Antibody replacements against a putative pterin-4-alpha-carbinolamine dehydratase

The target is a bacterial putative pterin-4-alpha-carbinolamine dehydratase: MSDLAQRECVPCKGGVPPLKGEKLEELARQLPDWEVVDEHHLRRKFRFGNFREALDFVNRVGELAEEQNHHPDICFGWGRVEITVFTHKIDGLTESDFIFAAKVDNL

The starting antibody Fv, with heavy (HC) and light (LC) chains each numbered sequentially: VH: EVTLKESGPALVKPTQTLTLTCTFSGFSFNKYGESVGWIRQPPGKALEWLANIFYQDDKYYNPSLKNRLTISKDTSKNQVVLTMTNMDPVDTATYYCARDNHSGRTVWGQGTMVTVSS VL: DIQMTQSPSSLSASVGDRVTITCLASEDIDDDLAWYQQKPGKAPKLLIYAASRLESGVPSRFSGSGSGTDYTLTISSLQPEDFATYYCQQYYSHLLTFGGGTKVEIK

In silico complex, binder last:
Amino acid sequence: MSDLAQRECVPCKGGVPPLKGEKLEELARQLPDWEVVDEHHLRRKFRFGNFREALDFVNRVGELAEEQNHHPDICFGWGRVEITVFTHKIDGLTESDFIFAAKVDNL
Amino acid sequence: EVTLKESGPALVKPTQTLTLTCTFSGFSFNKYGESVGWIRQPPGKALEWLANIFYQDDKYYNPSLKNRLTISKDTSKNQVVLTMTNMDPVDTATYYCARDNHSGRTVWGQGTMVTVSS
Amino acid sequence: DIQMTQSPSSLSASVGDRVTITCLASEDIDDDLAWYQQKPGKAPKLLIYAASRLESGVPSRFSGSGSGTDYTLTISSLQPEDFATYYCQQYYSHLLTFGGGTKVEIK
């Protein structure tokens, strides 16, 4: 269980460097089910029984994104959802990306 | 820590119905996409997937065995139950339960040996 | 359903050898592939998930590669404790399937 899920996403003030190296790795170890791609974005796939369940999950992720003011890219189809998250303002990863991913794991 | 434990009879006679219970802890089986399922392994043979049940109650069965299998859950007891009808000596195997959250990081129980003989 | 063809079915090798085991899926499984090690009398132990991600605590001599339908488990320098049977498993479909296994024997 990740303490990250109890925190809140905060707006990125541009001009700060993306998370990389050891600091990124420390956060990533808390999210073993998420892939860190090119030190740039987080990605995770989810499986469901049918299209309706995938759609319901997507809507729940969308509600979370609005609550947190932190928005992923979502691709889905029959029984499958793929969530991609990074901070566009800096074109890379921030703590809020990891916080959001942890909250998704708890939906 | 996620753990699973299989329970049920060690010996079953041919034609009887096997009932196995998976009791789990460390998760509440209440998240989108969570599944618990069953895999068996006859002595000296390969692993064979049997069935999965999702939190949302969707159920999937090995097509070659689906007319003999029923999977169900009781989340109030942290249990998943498999029944397999018309047992035969070829069904002698170690039966495992496992939890998957669809990341490929499946957590397995220790397994329980079930012998089918007269 | 998705058939997994694993080869070889068995092999013998010496300590220090590089060992390669292959797994062919009957259709594209989008890296939804796990590798397991199983020793006699024990439950399978997860080595690799998502085709190439090493599970925590697994020695770095194990690696996974491949994509699409073709996947490989490599042991870069075989150790005495690596004699075991290895299985691949796809989890792309809701109908899960395992390869037939590869028994690795130490000469």
């Amino acid at each position: 269980m990740s303490d990250l899920a109890q925190r809140e996403c905060v707006p990125c003030k541009g001009g700060v460097p993306p998370l990389k190296g050891e600091k990124l790795e420390e956060l990533a170890r808390q999210l073993p089910d998420w892939e860190v791609v090119d030190e740039h974005h987080l990605r995770r796939k989810f499986r469901f029984g049918n299209f309706r369940e995938a759609l319901d999950f997507v809507n729940r992720v969308g509600e979370l994104a609005e609550e947190q003011n932190h928005h992923p890219d979502i691709c889905f189809g029959w029984g499958r959802v793929e969530i991609t998250v990074f901070t566009h303002k800096i074109d890379g990863l921030t703590e809020s990306d990891f916080i959001f991913a942890a909250k998704v794991d708890n939906l | 820590e996620v753990t699973l434990k299989e329970s049920g009879p060690a010996l079953v006679k041919p034609t009887q119905t096997l009932t196995l219970t998976c009791t789990f802890s460390g998760f509440s089986f209440n998240k989108y996409g969570e599944s618990v399922g069953w895999i068996r392994q006859p002595p000296g043979k390969a692993l064979e997937w049997l069935a999965n049940i999702f939190y949302q109650d969707d159920k999937y069965y090995n097509p070659s065995l689906k007319n003999r299998l029923t999977i169900s859950k009781d989340t109030s007891k942290n249990q998943v139950v498999l029944t397999m009808t018309n047992m035969d000596p070829v069904d002698t195997a170690t039966y495992y339960c496992a939890r998957d959250n669809h990341s490929g990081r499946t957590v397995w129980g220790q397994g329980t040996m079930v012998t089918v003989s007269s | 359903d998705i058939q997994m063809t694993q080869s070889p079915s068995s092999l013998s090798a010496s300590v220090g050898d590089r060992v390669t085991i292959t797994c062919l899926a009957s259709e594209d499984i989008d890296d939804d592939l796990a590798w397991y090690q199983q020793k006699p009398g024990k439950a399978p132990k997860l080595l690799i998930y998502a085709a190439s991600r090493l599970e925590s605590g697994v020695p770095s001599r194990f690696s996974g590669s491949g994509s699409g339908t073709d996947y490989t488990l490599t042991i870069s320098s075989l150790q005495p404790e690596d004699f075991a049977t290895y299985y691949c498993q796809q989890y792309y479909s809701h109908l899960l399937t395992f390869g037939g296994g590869t028994k690795v024997e130490i000469k």

All structures and binding outcomes here are computed, and none is measured.

Problem: LC D32 forms salt bridges with target K45 and R47, LC R53 hydrogen-bonds to the backbone of target P32 and W34, and LC Y92 rests against target R80. What does LC D32S + R53K + Y92S do?

Solution: It is predicted to be very damaging, so the start remains the running best. No reliable complex emerges to explain why, though removing an acid from between basic residues is a plausible cost.

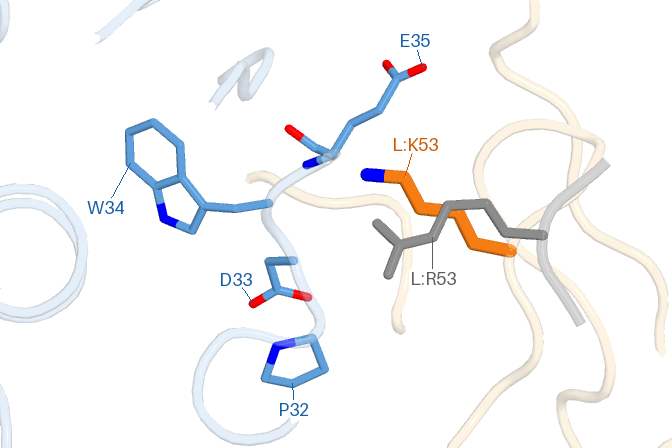
LC R53K beside target P32, D33 and W34, with the old side chain gray, the new one orange and target residues blue. In every panel, a dashed line is a polar contact in that particular model; some don't hold up in repeat predictions, and the text doesn't count them.

Problem: HC D58 touches target G49 and lies near the similarly charged target E53. HC Y60 also touches G49 and hydrogen-bonds to its backbone. How does HC D58A + Y60H fare?

Solution: The modelled interaction gets stronger, and this candidate becomes the running best. Both positions keep their G49 contacts, and the HC A58 backbone bonds to target E53. HC F54 and Q56 gain contacts nearby, while LC H94 loses its bond to target F48. Relief of charge repulsion is a likely reason, although neither replacement is tested alone.

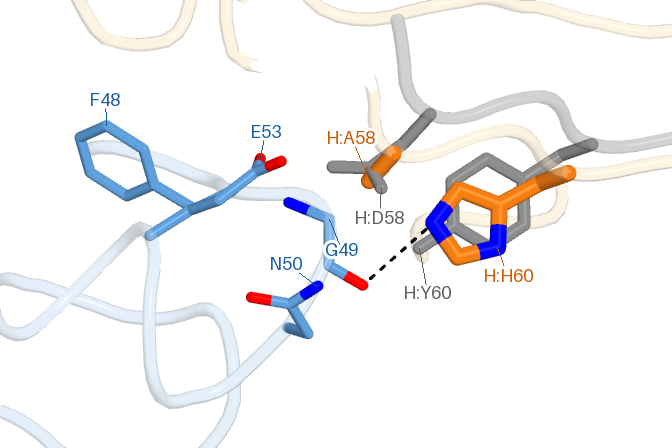
HC D58A + Y60H near target G49 and E53.

Problem: HC Q56 lies against target F48 and E53, bonding to the latter's backbone, and LC D32 pairs with target K45 and R47. What follows from HC Q56N + LC D32Y?

Solution: This candidate is predicted to bind far more weakly. The shorter asparagine bonds to target N50 instead, and the tyrosine meets target K45 and R80 with no charge to offer. HC Y32 also loses its backbone bond to target L107. The missing salt bridges probably contribute.

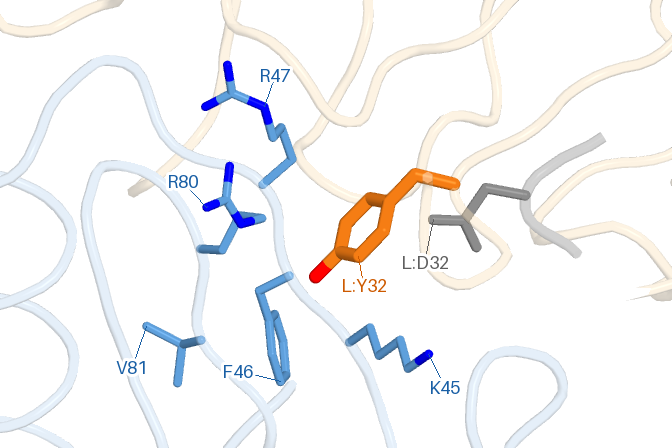
LC D32Y with target K45, R47 and R80.

Problem: HC G33 only grazes target R47 and F48, and HC N101 hydrogen-bonds to target D33 and R44. LC Y92 leans on target R80, its backbone bonding to target R47 and R80. What about HC G33W + HC N101Y + LC Y92E?

Solution: The set is predicted to be helpful and is carried forward. The tryptophan nestles against target F46, F48, F57 and D105, bonding to the D105 backbone. The glutamate adds a salt bridge with target R80, while HC Y101 finds no stable partner. Aromatic burial and charge pairing may outweigh the lost bonds.

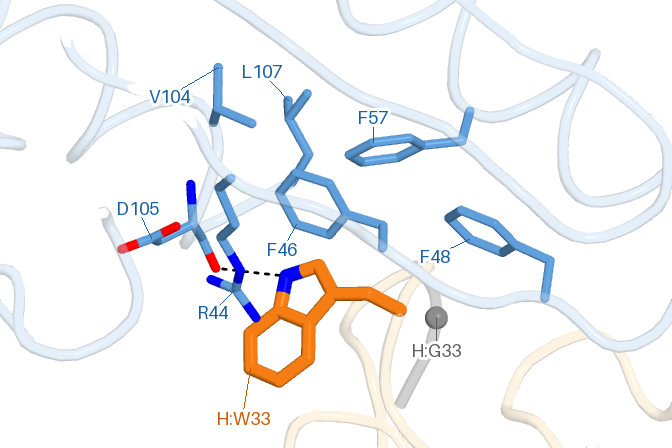
HC G33W among target F46, F48, F57 and D105.

Problem: HC Y32 contacts target D56, F57, R60 and L107, hydrogen-bonding to R60 and L107. LC D32 pairs with target K45 and R47, and LC E92 with target R80. How does HC Y32W + LC D32S + LC E92H compare?

Solution: It is computed to be strongly unfavorable. The tryptophan loses target L107, the serine scarcely reaches its neighbors, and the histidine bonds to target R47 but leaves R80. Stripping acids from this basic patch is probably costly.

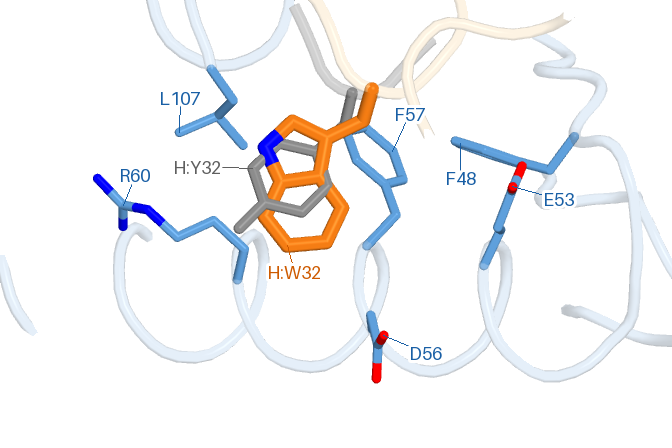
HC Y32W with target D56, F57, R60 and L107.

Problem: HC A58 and H60 both sit against target G49, bonding to target E53 and the G49 backbone respectively. What happens with HC A58R + H60N?

Solution: The modelled interaction gets much weaker. The arginine spreads over target G49, N50 and E53 with no salt bridge, the backbone bond at that position disappears, and the asparagine hardly meets G49. A close fit to this loop seems to matter more than an opposite charge.

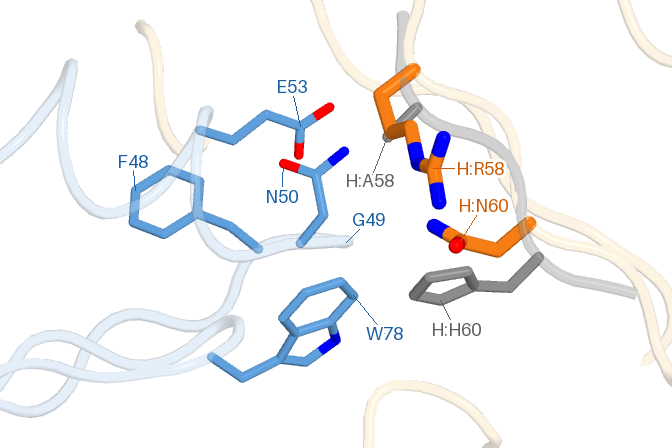
HC A58R + H60N beside target G49, N50 and E53.

Problem: HC W33 contacts target F46, F48, F57 and D105, HC F54 covers target F48 and G49, and LC L33 has no lasting target contact. What is the effect of HC W33G + HC F54W + LC L33V?

Solution: The combination is predicted to be very harmful. Glycine gives up the aromatic packing, and HC W54 reaches target R47 while HC H102 loses it. The larger ring may disturb its neighbors, but the effects cannot be separated.

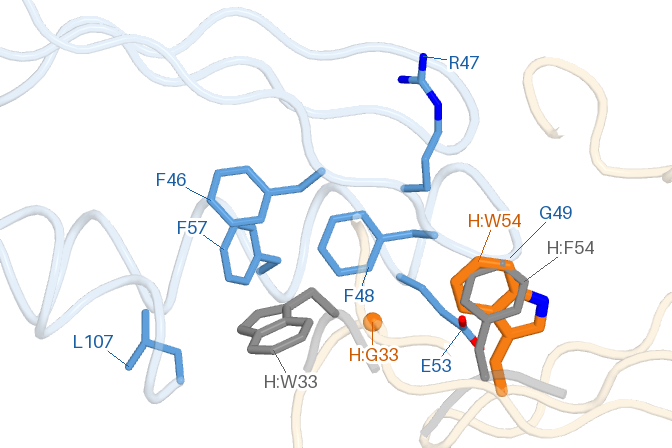
HC W33G + F54W with target F46, R47, F48 and G49.

Problem: HC W33 and F54 share target F48, and LC E92 forms a salt bridge with target R80. Where does HC W33G + HC F54W + LC E92Y land?

Solution: Much weaker binding is predicted. The packing at HC 33 and the salt bridge vanish, as do bonds from HC Y32 to target L107 and HC Q56 to target E53. New contacts from HC Y101 and H102 apparently fail to compensate.

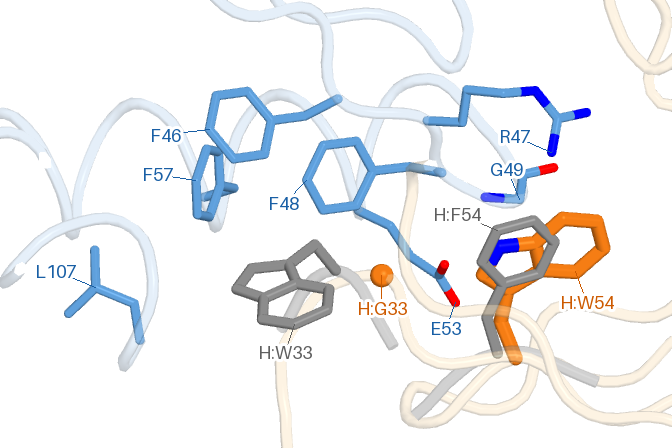
HC W33G + F54W near target F48, G49, E53 and L107.

Problem: HC K31 rests on target N106 and L107, while HC A58 touches target G49 and bonds to target E53. What does HC K31I + A58L bring?

Solution: The pair is computed to be highly unfavorable. The modelled placement is too uncertain for contacts to explain the result.

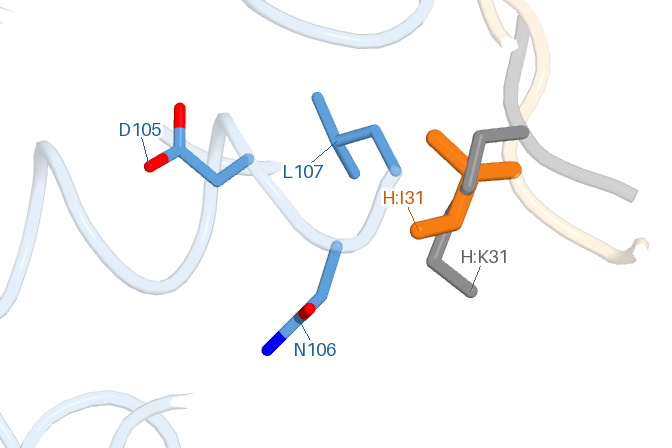
HC K31I beside target D105, N106 and L107.

Problem: HC F54 covers target F48 and G49, HC Q56 bonds to the target E53 backbone, and LC D30 holds target K45 by a salt bridge and a backbone bond. How does HC F54W + HC Q56K + LC D30E fare?

Solution: It is predicted to bind far more weakly. The tryptophan adds contact with target R47, but the lysine merely touches E53 and the glutamate all but loses K45. This suggests that suitable charge is insufficient without suitable length and geometry.

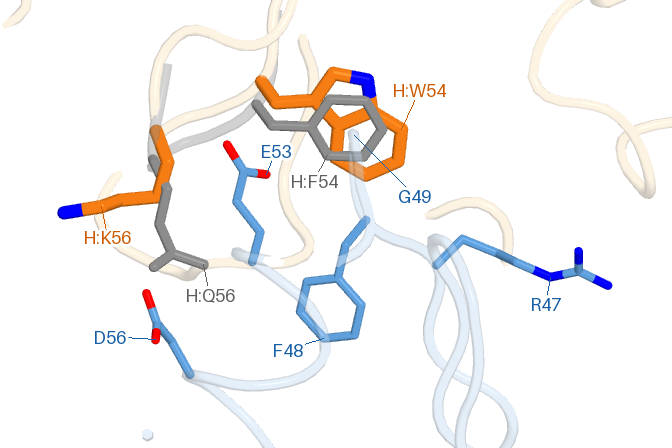
HC F54W + Q56K with target R47, F48, G49 and E53.

Problem: HC W33 sits among target F46, F48, F57 and D105, HC Y101 has no stable partner, and HC H102 lies against target R47. What comes of HC W33G + Y101N + H102G?

Solution: This candidate is predicted to bind more tightly and becomes the running best. HC N101 regains its bonds to target D33 and R44, and HC G102 pairs backbone to backbone with target R47. The tryptophan's packing goes, but HC Y32 and Q56 return to target F48. Glycine plausibly lets CDR-H3 lie closer along the target strand, making the tryptophan dispensable here.

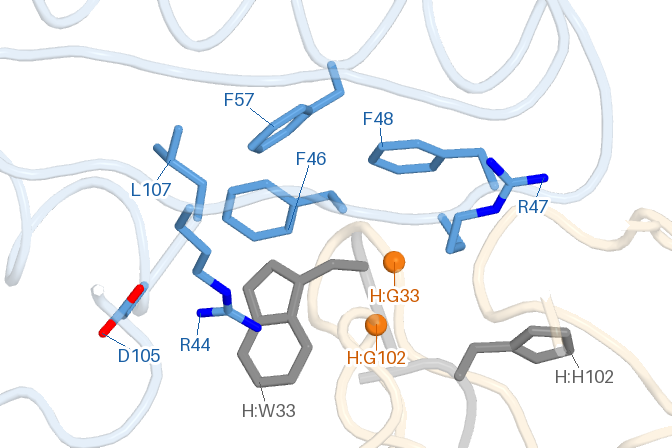
HC W33G + H102G near target R44, F46, R47 and F48.

Problem: The backbones of HC A58 and G102 bond to target E53 and R47 respectively, and LC Y91 just brushes R47. What about HC A58P + HC G102M + LC Y91D?

Solution: The modelled interaction weakens sharply. The methionine keeps the backbone bond and adds packing against target F46 and F48, while the aspartate forms no salt bridge. HC positions 56 to 58 all lose their bonds to target E53, possibly because proline lacks a backbone NH and constrains the loop.

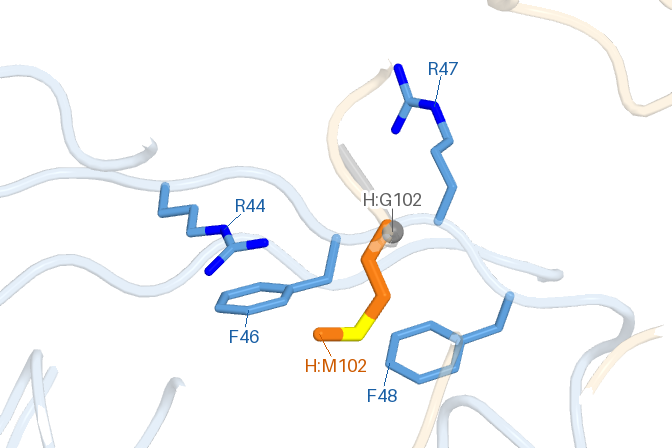
HC G102M with target F46, R47 and F48.

Problem: HC G33 hardly contacts target R47 and F48, whereas HC R105 touches target P32 and forms a salt bridge with target D33. What does HC G33R + R105P do?

Solution: It is predicted to be harmful. The new arginine reaches target F46 and the D105 backbone but sits near the positive target R44. The proline touches target D33 without pairing with its charge. Both electrostatic changes probably cost something.

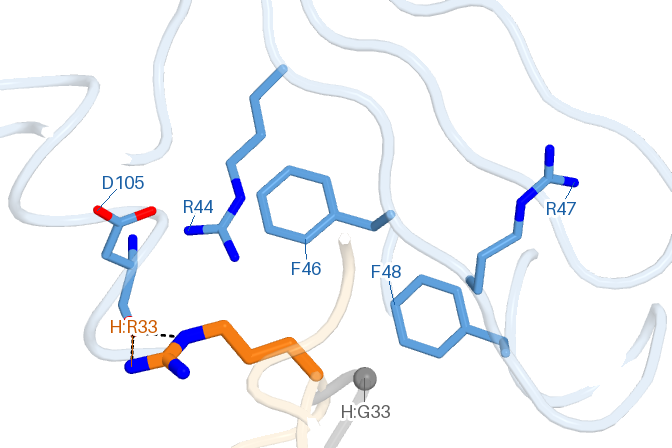
HC G33R beside target R44, F46 and D105.

Problem: HC K31 bonds to the target N106 backbone, HC Y32 contacts target F48, D56, F57, R60 and L107, and HC A58 bonds to target E53. How does HC K31N + Y32R + A58Y compare?

Solution: The set is predicted to be severely damaging. HC N31 bonds to target R60 instead, HC R32 shifts toward target D105 and N106 and loses the L107 backbone bond, and HC Y58 lies on target G49 and N50. The CDR-H2 bonds to target E53 disappear, so both loops probably fit less well.

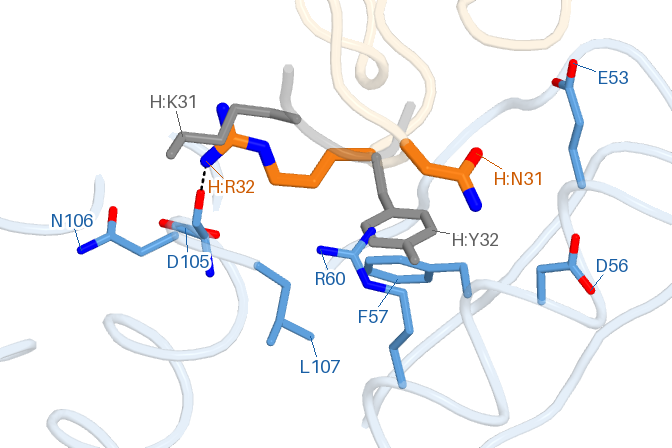
HC K31N + Y32R with target F57, R60, D105, N106 and L107.

Problem: HC N30 grazes target L107, HC G102 pairs with the target R47 backbone, and HC S103 hydrogen-bonds to target R44 and the K45 backbone. What follows from HC N30Y + G102A + S103A?

Solution: Binding is predicted to be much weaker. The tyrosine gains little and HC A102 keeps the backbone bond, but HC A103 loses the serine's hydrogen bonds. The missing hydroxyl is a likely cause, though it is not tested alone.

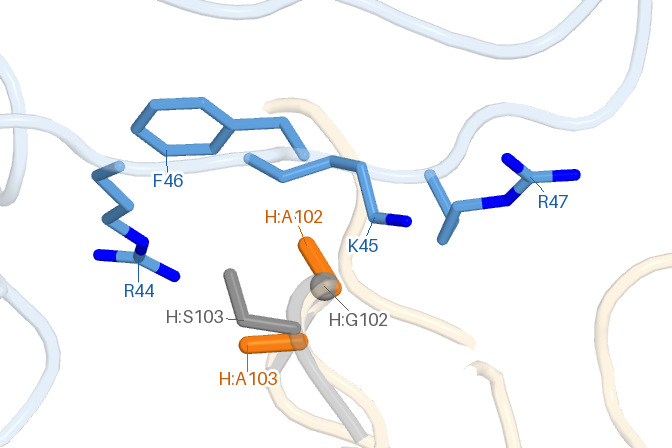
HC G102A + S103A along target R44, K45, F46 and R47.

The best design overall carries HC D58A + HC Y60H + HC H102G + LC Y92E and is predicted, with a confidently modelled interface, to bind far more tightly than the start: VH: EVTLKESGPALVKPTQTLTLTCTFSGFSFNKYGESVGWIRQPPGKALEWLANIFYQDAKHYNPSLKNRLTISKDTSKNQVVLTMTNMDPVDTATYYCARDNGSGRTVWGQGTMVTVSS VL: DIQMTQSPSSLSASVGDRVTITCLASEDIDDDLAWYQQKPGKAPKLLIYAASRLESGVPSRFSGSGSGTDYTLTISSLQPEDFATYYCQQYESHLLTFGGGTKVEIK

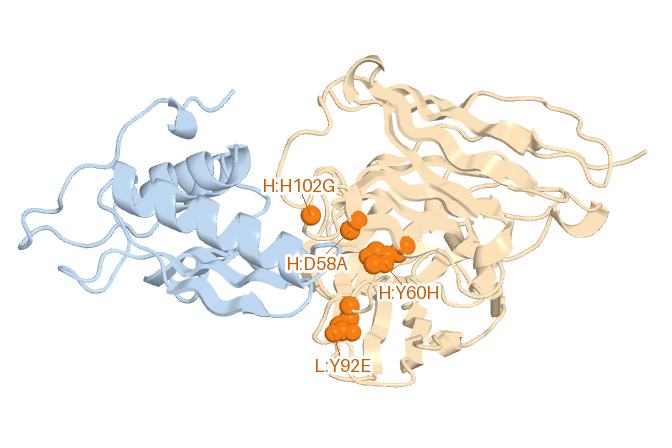
The whole final complex, with the target pale blue, the binder pale orange and side chains that differ from the start as orange spheres.

The predictions favor a binder that follows the target strand from R44 to R47 closely, with asparagine at HC 101, glycine at HC 102 and serine at HC 103. They favor short acids at LC 30 and 32 for the patch around target K45 and R47, and arginine at HC 105 for target D33, with LC Y49 and R53 bonding to the neighboring backbone. Glutamate at LC 92 is less certain, since only its backbone bond to target R47 persists.

Around target F48 and the nearby helices, the preferred residues are lysine at HC 31, tyrosine at HC 32, phenylalanine at HC 54 and glutamine at HC 56. Beside target G49 they are a small, neutral alanine at HC 58 and histidine at HC 60. Although every candidate combines several replacements, the predictions argue against removing LC D32, enlarging HC 54, putting bulk, charge or proline at HC 58, and placing like charges near target E53 or R44.